# Nanobody substitutions at a β-strand of the soybean PARP3 WGR domain

The surface covered by the nanobody centred on a glutamate-rich β-strand and the adjoining loop in the WGR domain of the ADP-ribosyltransferase PARP3 from Glycine max. All structures, and all gains or losses in binding, were computed rather than measured.

Target sequence: GGKIFERDGILYNCAFSVCDQGRGLNDYCVMQLIVVPENRLHLYFKKGRVGDDPNAEERLEEWDNVDGALKEFVRLFEEITGNEFEPWEREKKFQKKPLKF

Starting nanobody: EVQLVESGGGVVQPGGSLRLSCAASGFTLSKHPMYWYRQAAGIERELIAAISKDGTTDYVDSVKGRFTISRDNSENTMYLQMNSLRAEDTGLYYCARSNRRYIFTRGKPDFDSWGQGTLVTVSS

Folding the sequences together gives this model.
Amino acid sequence: GGKIFERDGILYNCAFSVCDQGRGLNDYCVMQLIVVPENRLHLYFKKGRVGDDPNAEERLEEWDNVDGALKEFVRLFEEITGNEFEPWEREKKFQKKPLKF
Amino acid sequence: EVQLVESGGGVVQPGGSLRLSCAASGFTLSKHPMYWYRQAAGIERELIAAISKDGTTDYVDSVKGRFTISRDNSENTMYLQMNSLRAEDTGLYYCARSNRRYIFTRGKPDFDSWGQGTLVTVSS
């Protein structure tokens, strides 16, 4: 496999989970930017429920524009968590949002 | 308005052939990556074939060598030629438009536009 993309001290490798024991929820999400040859990035995304992997949403995208891949990674992170990516990763400040990871 | 309309599905015996069409309106098909997906009963849609803006094609292993994606830019239409059909090829076939190049995808990926689907049944 490729190396995780890093820029300005930020690793583009995120994993999230939510557990609601009252409802039997145990969901996860993984997001990665992976360095590949010729100035390209792969964006990996997987979202599912523990124990139900065949029904997980999973994809690998190829981007030939690093800035485009970064923009999409940040967009997905913010959509899924409700938090801005760089403050979360750089300062480790996270505000849990209603109905978000 | 962007619209994608699939056609060409039907009932065919194992080993037979079908050609699916995806007519596009409201945009120029050759300016976007285009995809064929299929959905068997009880499972999520799966990517089966892709054609990039420059015409480069790609296929998942299960259809490689049997299916051929192509397009006719003068008709603004994409095709999927399906040969040597098997029972496991039965499903609803969709065409999709995206600005992204997917290497693989499972589940409900985020595409710009989808067609309504055309049913392919391979019956023994």

Residues were numbered sequentially along each chain, not by an antibody scheme. Every substitution was made in the nanobody, using the best design up to that point as the template.

## 1. Position 106

Arginine 106 to tyrosine, in CDR3, was predicted to weaken binding relative to the starting template. The arginine had formed salt bridges with target Asp53 and Glu58 and hydrogen bonds to their backbones, despite lying near target Lys46. The variant could not be placed reliably, so the cost of removing this charge could only be inferred.

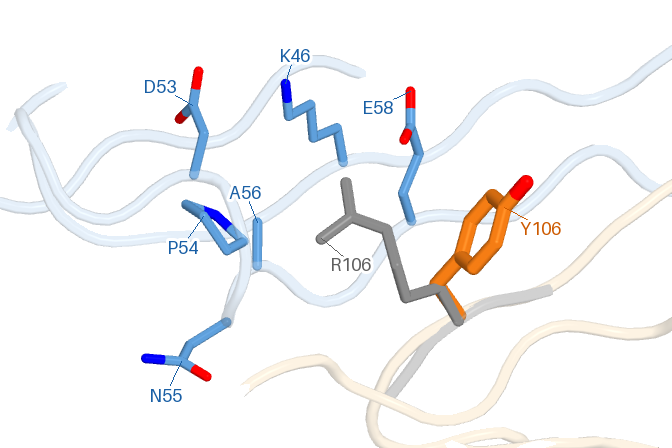
Arginine 106 to tyrosine near target Lys46, Asp53 and Glu58, with the old side chain gray, the new one orange and target residues blue. Each close-up shows one of several predicted models, with close polar atoms joined by dashes; the description keeps to bonds found in a majority of the models.

## 2. Positions 54, 103, 105 and 106

Aspartate 54 to glycine, isoleucine 103 to leucine, threonine 105 to leucine and arginine 106 to glycine were predicted to leave the nanobody better able to bind. This design became the template.

The pose shifted, and in CDR2, Ser52, Thr56 and the Gly54 backbone gained hydrogen bonds to target Glu62. In CDR3, Leu105 retained the threonine's contact with target Arg59 and added packing and a backbone hydrogen bond with target Glu58. Leu103 and Gly106 kept only their backbone bonds, to target Leu60 and Glu58 respectively. The new contacts apparently outweighed the lost salt bridges of binder Arg100 and Arg106, although no single substitution could be credited.

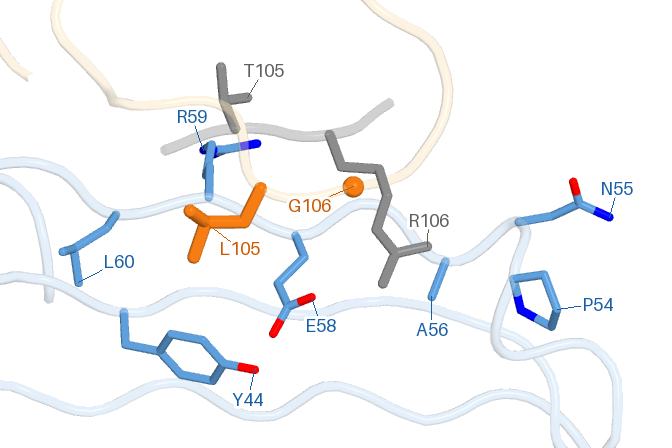
Arginine 106 to glycine and threonine 105 to leucine, with target Ala56, Glu58 and Arg59.

## 3. Positions 32, 53, 100 and 104

In silico, histidine 32 to tyrosine, lysine 53 to proline, arginine 100 to lysine and phenylalanine 104 to arginine left affinity about the same. Whereas Phe104 had only grazed the strand, Arg104 formed a salt bridge with target Glu57. Its proximity to the positive target Arg59, and the loss of binder Arg101's hydrogen bond to the target Glu62 backbone, may have offset this. The other substituted positions made little or no contact.

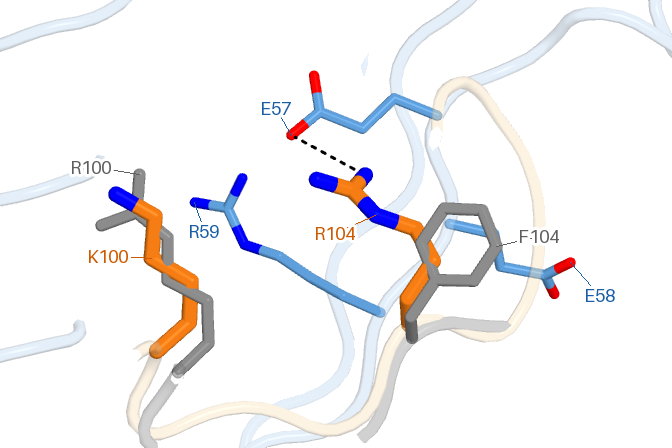
Phenylalanine 104 to arginine and arginine 100 to lysine, with target Glu57, Glu58 and Arg59.

## 4. Positions 58 and 100

With aspartate 58 to histidine in CDR2 and arginine 100 to lysine in CDR3, predicted engagement intensified slightly. Neither position touched the target consistently before or after, so the contacts did not explain the gain. Both substitutions were carried forward.

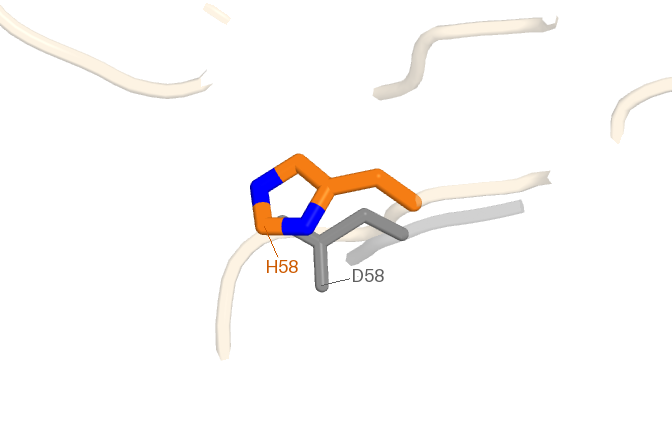
Aspartate 58 to histidine, with no target residue near enough to be drawn.

## 5. Position 104

For phenylalanine 104 to arginine alone, predicted binding improved, and the design became the template. Both side chains brushed target Glu58 and Arg59, and arginine also made light contact with target Glu57. A polar residue may suit this charged margin better than an aromatic ring, although the contacts were too faint to establish that. The same substitution had brought no net gain in the different background of design 3.

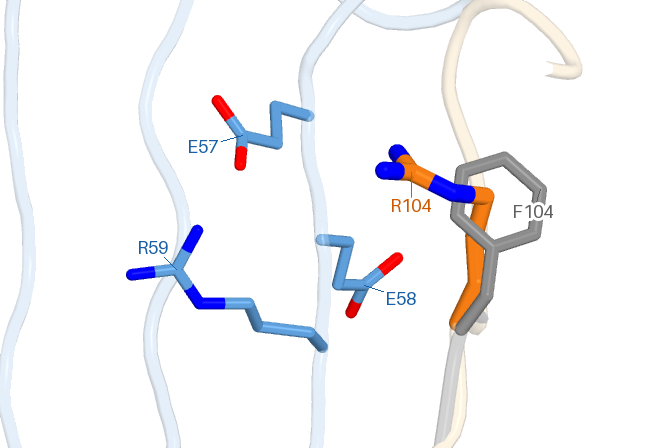
Phenylalanine 104 to arginine beside target Glu57, Glu58 and Arg59.

## 6. Positions 52, 54, 104 and 106

Serine 52 to threonine, glycine 54 to arginine, arginine 104 to tryptophan and glycine 106 to arginine were expected to leave the nanobody far less able to bind. In the template, Ser52 and Gly54 had hydrogen-bonded to target Glu62, and Gly106 to target Glu58. Enlarging these small residues together may have crowded the interface, but no dependable pose was available to show it.

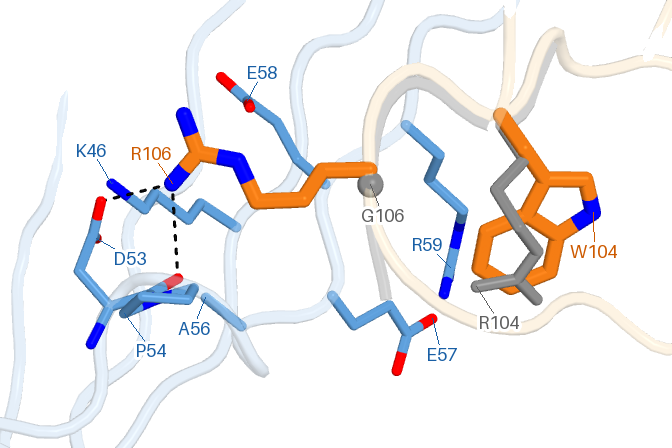
Glycine 106 to arginine and arginine 104 to tryptophan, with target Asp53, Glu57 and Glu58.

## 7. Positions 52 and 54

Serine 52 to arginine with glycine 54 to histidine sharply lowered computed affinity. The variant's position on the target was uncertain. Both original residues had hydrogen-bonded to target Glu62, and CDR3 was unaltered, suggesting that the close fit of CDR2 around this glutamate mattered in its own right.

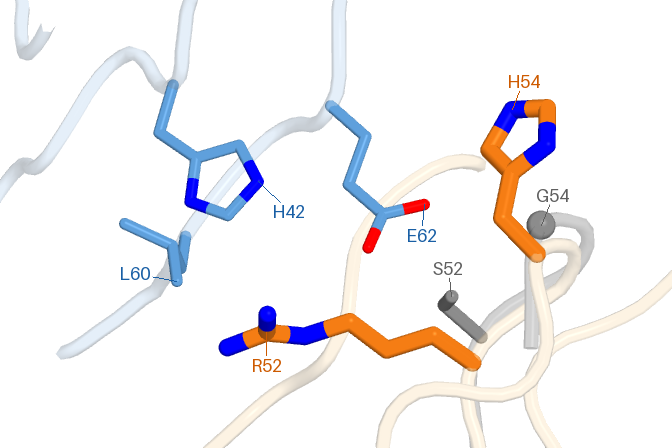
Serine 52 to arginine and glycine 54 to histidine, with target His42, Leu60 and Glu62.

## 8. Position 103

With leucine 103 to phenylalanine, modelled engagement faded. The phenylalanine preserved the backbone hydrogen bond to target Leu60 and added packing against it. However, binder Thr56 lost its bond to target Glu62, and binder Arg101 lost its packing and salt bridge with target Glu61. Accommodating the ring seemed to cost more elsewhere than it gained locally.

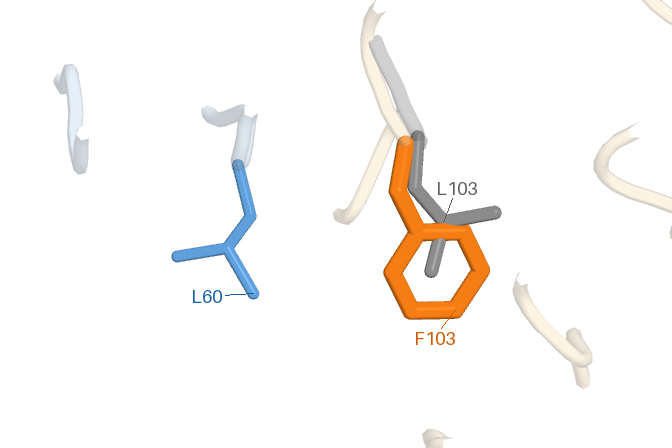
Leucine 103 to phenylalanine beside target Leu60.

## 9. Positions 54, 103, 104 and 106

For glycine 54 to arginine, leucine 103 to valine, arginine 104 to tryptophan and glycine 106 to arginine, predicted binding deteriorated. Arg54 formed salt bridges with target Glu38 and Asp64, as did Arg106 with target Asp53 and Glu58. Trp104 rested against target Glu57, and Val103 kept its backbone bond.

Against these gains, Arg54 lay near the like-charged target Arg40 and lacked glycine's backbone bond to target Glu62, while binder Gly107 lost its bond to target Ala56. The added salt bridges apparently did not compensate.

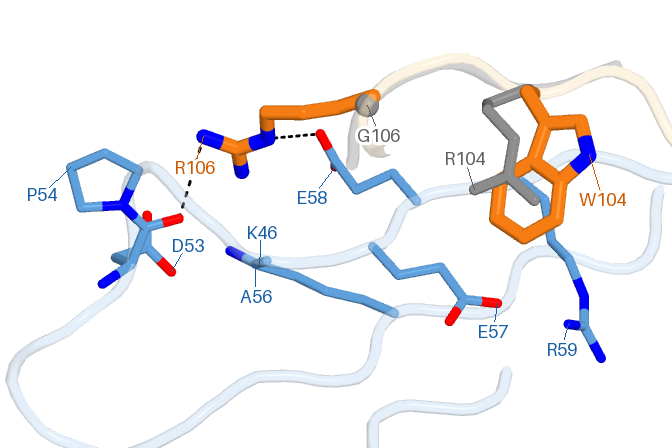
Glycine 106 to arginine and arginine 104 to tryptophan, with target Lys46, Asp53, Glu57 and Glu58.

## 10. Positions 52 and 103

Serine 52 to leucine with leucine 103 to valine was predicted to leave the nanobody less able to bind. Leu52 exchanged serine's hydrogen bond to target Glu62 for packing against target His42 and Leu60, and binder Thr56 also released that glutamate. Val103 kept its backbone bond, but binder Leu105 no longer lay against target Arg59. Nonpolar contact seemed a poor replacement for the CDR2 hydrogen bonds, although valine may have contributed.

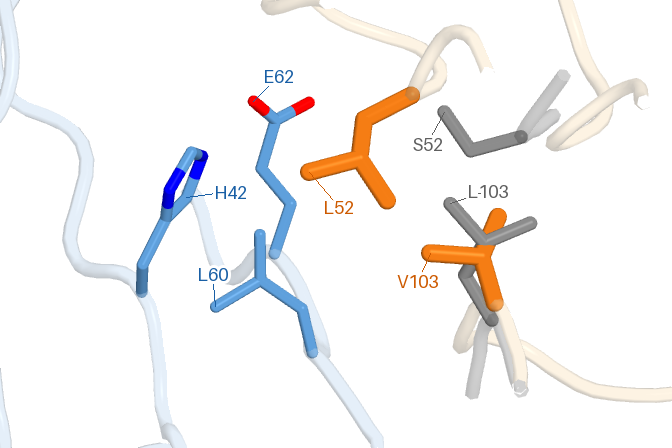
Leucine 103 to valine and serine 52 to leucine, with target His42, Leu60 and Glu62.

## 11. Positions 32, 53, 103 and 104

In silico, histidine 32 to tyrosine, lysine 53 to glycine, leucine 103 to valine and arginine 104 to tryptophan greatly lowered affinity. No credible binding arrangement emerged. Of the original residues, only Leu103 had made firm contact, through its backbone to target Leu60, so the contacts left the size of the loss unexplained.

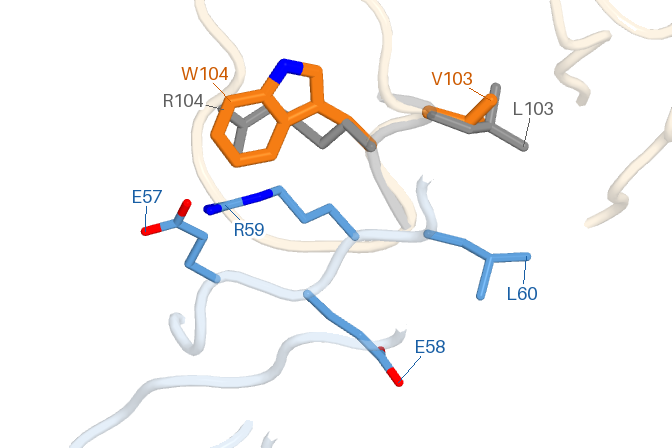
Leucine 103 to valine and arginine 104 to tryptophan, with target Glu57 through Leu60.

## 12. Positions 52, 101, 105 and 106

When serine 52, arginine 101, leucine 105 and glycine 106 were each changed to tyrosine, predicted engagement fell steeply. Arg101 had formed a salt bridge with target Glu61, packed against target Trp63 and bonded to the target Glu62 backbone. Ser52 had also held that Glu62, while Leu105 and Gly106 had paired with the target Glu58 backbone. The rings plausibly disturbed several anchors at once, but the complex could not be modelled with confidence.

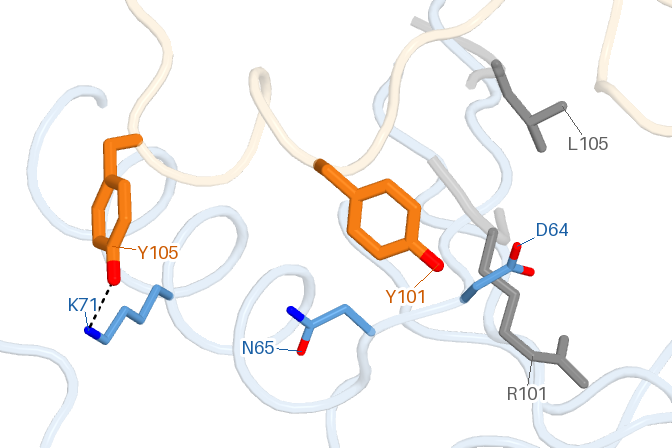
Leucine 105 to tyrosine and arginine 101 to tyrosine near target Asp64, Asn65 and Lys71, with the template superposed on the new pose.

## 13. Positions 56, 102, 106 and 107

For threonine 56 to asparagine, tyrosine 102 to aspartate, glycine 106 to lysine and glycine 107 to glutamine, computed binding deteriorated severely. Tyr102 had lain across target Arg59 and Glu61, whereas aspartate placed a negative charge beside that glutamate. Lys106 gained a salt bridge with target Asp53, but positions 106 and 107 lost their backbone bonds to target Glu58 and Ala56. Asn56 touched target His42 instead of bonding to target Glu62, and binder Arg101 lost its hold on target Glu61 and Glu62. Repulsion and broken backbone pairing probably both contributed.

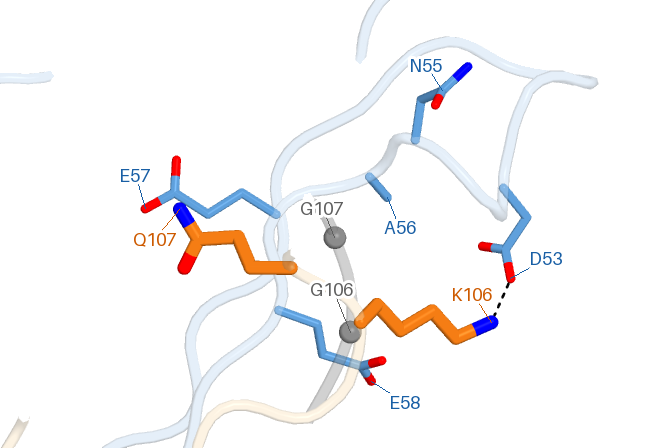
Glycine 106 to lysine and glycine 107 to glutamine, with target Asp53, Ala56, Glu57 and Glu58.

## 14. Position 106

Glycine 106 to tyrosine was expected to leave the nanobody less able to bind. In a different pose, Tyr106 packed against target Tyr44, Glu58, Arg59 and Leu60, and its backbone bonded to target Leu60 instead of Glu58. This change of register suggested that the ring fitted poorly in the original alignment.

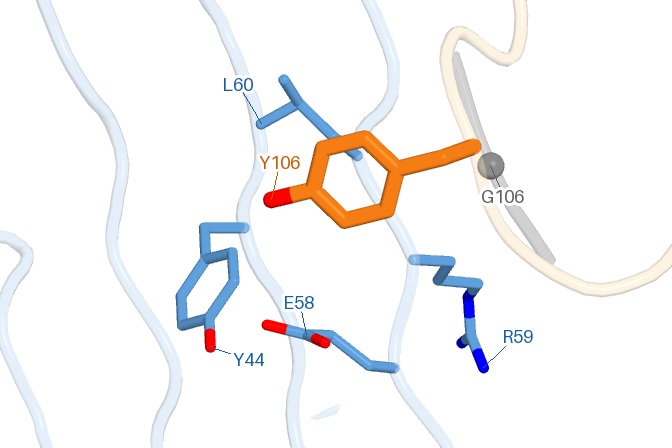
Glycine 106 to tyrosine near target Tyr44, Glu58, Arg59 and Leu60, with the template superposed on the new pose.

## 15. Positions 105 and 106

Leucine 105 to tyrosine with glycine 106 to lysine did not appreciably alter computed affinity, and the template was retained. Tyr105 packed against target Glu58 and Leu60, where leucine had covered Glu58 and Arg59. Lys106 gained a salt bridge with target Asp53, perhaps offset by the nearby target Lys46. Both positions kept their backbone bonds to target Glu58, which may explain the tolerance.

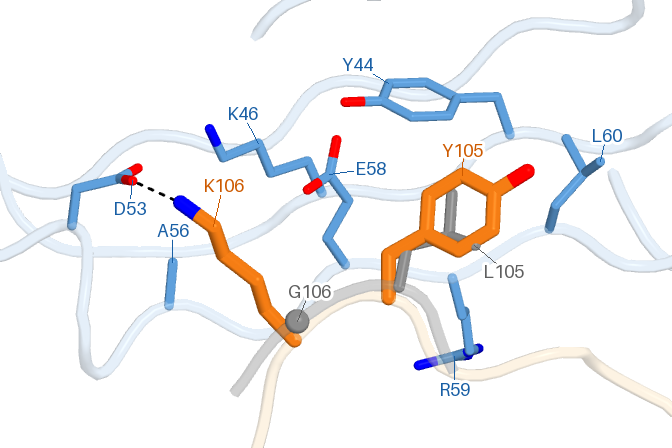
Leucine 105 to tyrosine and glycine 106 to lysine, with target Lys46, Asp53, Glu58 and Leu60.

## 16. Positions 56 and 102

With threonine 56 to tryptophan and tyrosine 102 to phenylalanine, predicted engagement remained steady, and neither was carried forward. Phe102 covered target Arg59 and Glu61 as tyrosine had, suggesting that the hydroxyl was dispensable. Trp56 traded the hydrogen bond to target Glu62 for possibly equivalent packing against target His42 and Leu60.

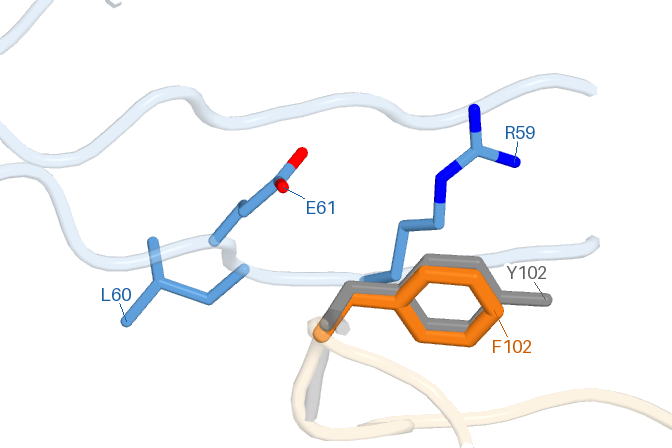
Tyrosine 102 to phenylalanine beside target Arg59, Leu60 and Glu61.

## 17. Positions 103 and 106

For leucine 103 to arginine with glycine 106 to tyrosine, predicted binding fell far below that of the template. The original residues had made backbone bonds to target Leu60 and Glu58, and the variant gave no trustworthy pose. Because Tyr106 alone had cost less in design 14, a charge near the nonpolar target Leu60 may have added to the loss.

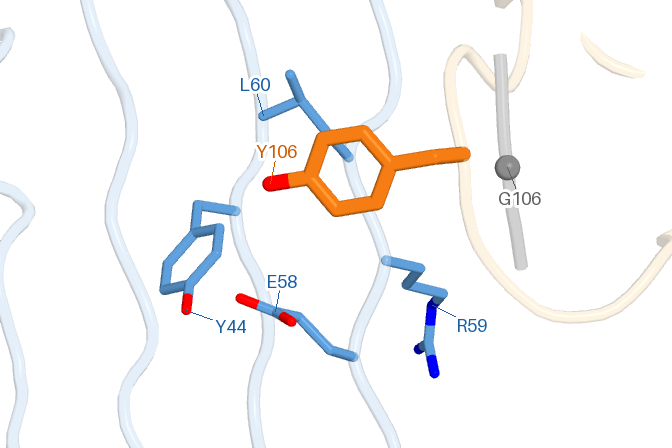
Glycine 106 to tyrosine with target Tyr44 and Glu58 through Leu60, the template being overlaid on the new pose.

## 18. Position 106

Glycine 106 to histidine was predicted to leave the nanobody slightly less able to bind. Histidine retained the backbone bond to target Glu58, hydrogen-bonded to the backbones of target Asp53 and Pro54, and rested against target Pro54 and Ala56. Binder Gly107, however, lost its backbone bond to target Ala56, which may have narrowly outweighed these additions.

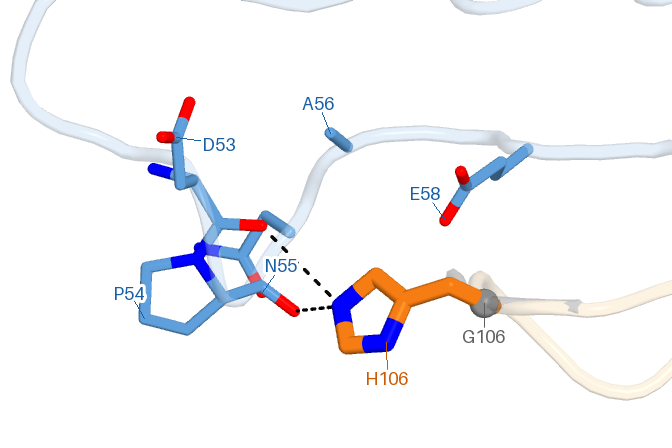
Glycine 106 to histidine beside target Asp53, Pro54, Ala56 and Glu58.

## 19. Positions 99 and 104

In silico, asparagine 99 to aspartate with arginine 104 to glutamine left affinity essentially unchanged, and the template was kept. Position 99 still made no lasting contact, and Gln104 skimmed target Glu58 and Arg59 much as arginine had. Binder Thr56 gained packing against target His42, and binder Tyr102 a hydrogen bond to target Arg59. A positive charge at position 104 therefore seemed unnecessary in this background.

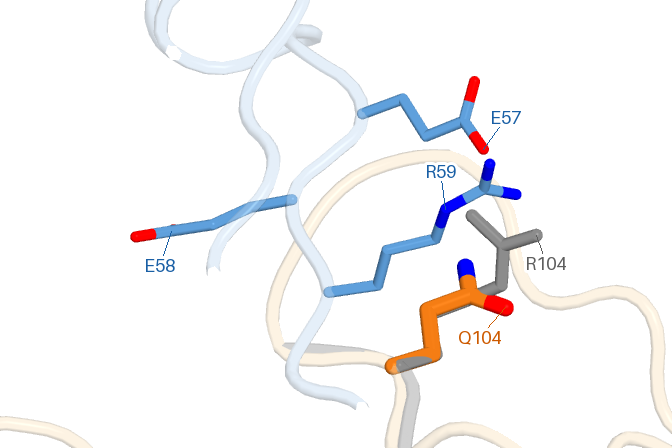
Arginine 104 to glutamine beside target Glu57, Glu58 and Arg59.

## Final design and target preferences

Design 5 was the best overall and ranked far above the start, with a predicted interface of moderate confidence. It carried the new residues Gly54, His58, Lys100, Leu103, Arg104, Leu105 and Gly106.

Final nanobody: EVQLVESGGGVVQPGGSLRLSCAASGFTLSKHPMYWYRQAAGIERELIAAISKGGTTHYVDSVKGRFTISRDNSENTMYLQMNSLRAEDTGLYYCARSNKRYLRLGGKPDFDSWGQGTLVTVSS

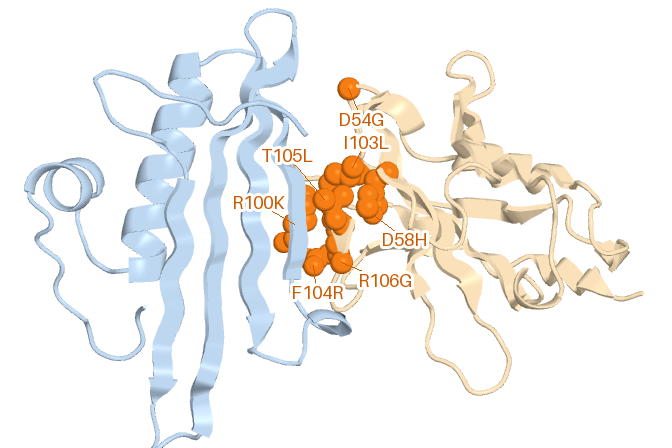
The final complex, with the target pale blue, the nanobody pale orange and side chains differing from the start shown as orange spheres.

The predictions favored a CDR3 that paired its backbone with the target's: Leu103 with target Leu60, Leu105 and Gly106 with target Glu58, and Gly107 with target Ala56. Leucine was preferred at binder position 103, and a polar residue at 104. Glycine suited 106, although lysine was tolerated alongside Tyr105. Binder Arg101 supplied a positive charge for target Glu61, and an aromatic ring at 102 covered target Arg59 and Glu61. In CDR2, the predictions favored small residues hydrogen-bonding to target Glu62, especially Ser52 and Gly54, while position 56 also accepted tryptophan.

They disfavored phenylalanine at binder position 103 and tyrosine at 106, as well as combinations containing bulky residues at 52 or 54, aspartate at 102, valine at 103 or tryptophan at 104. Extra packing or salt bridges brought no predicted benefit when they came at the expense of the backbone pairing.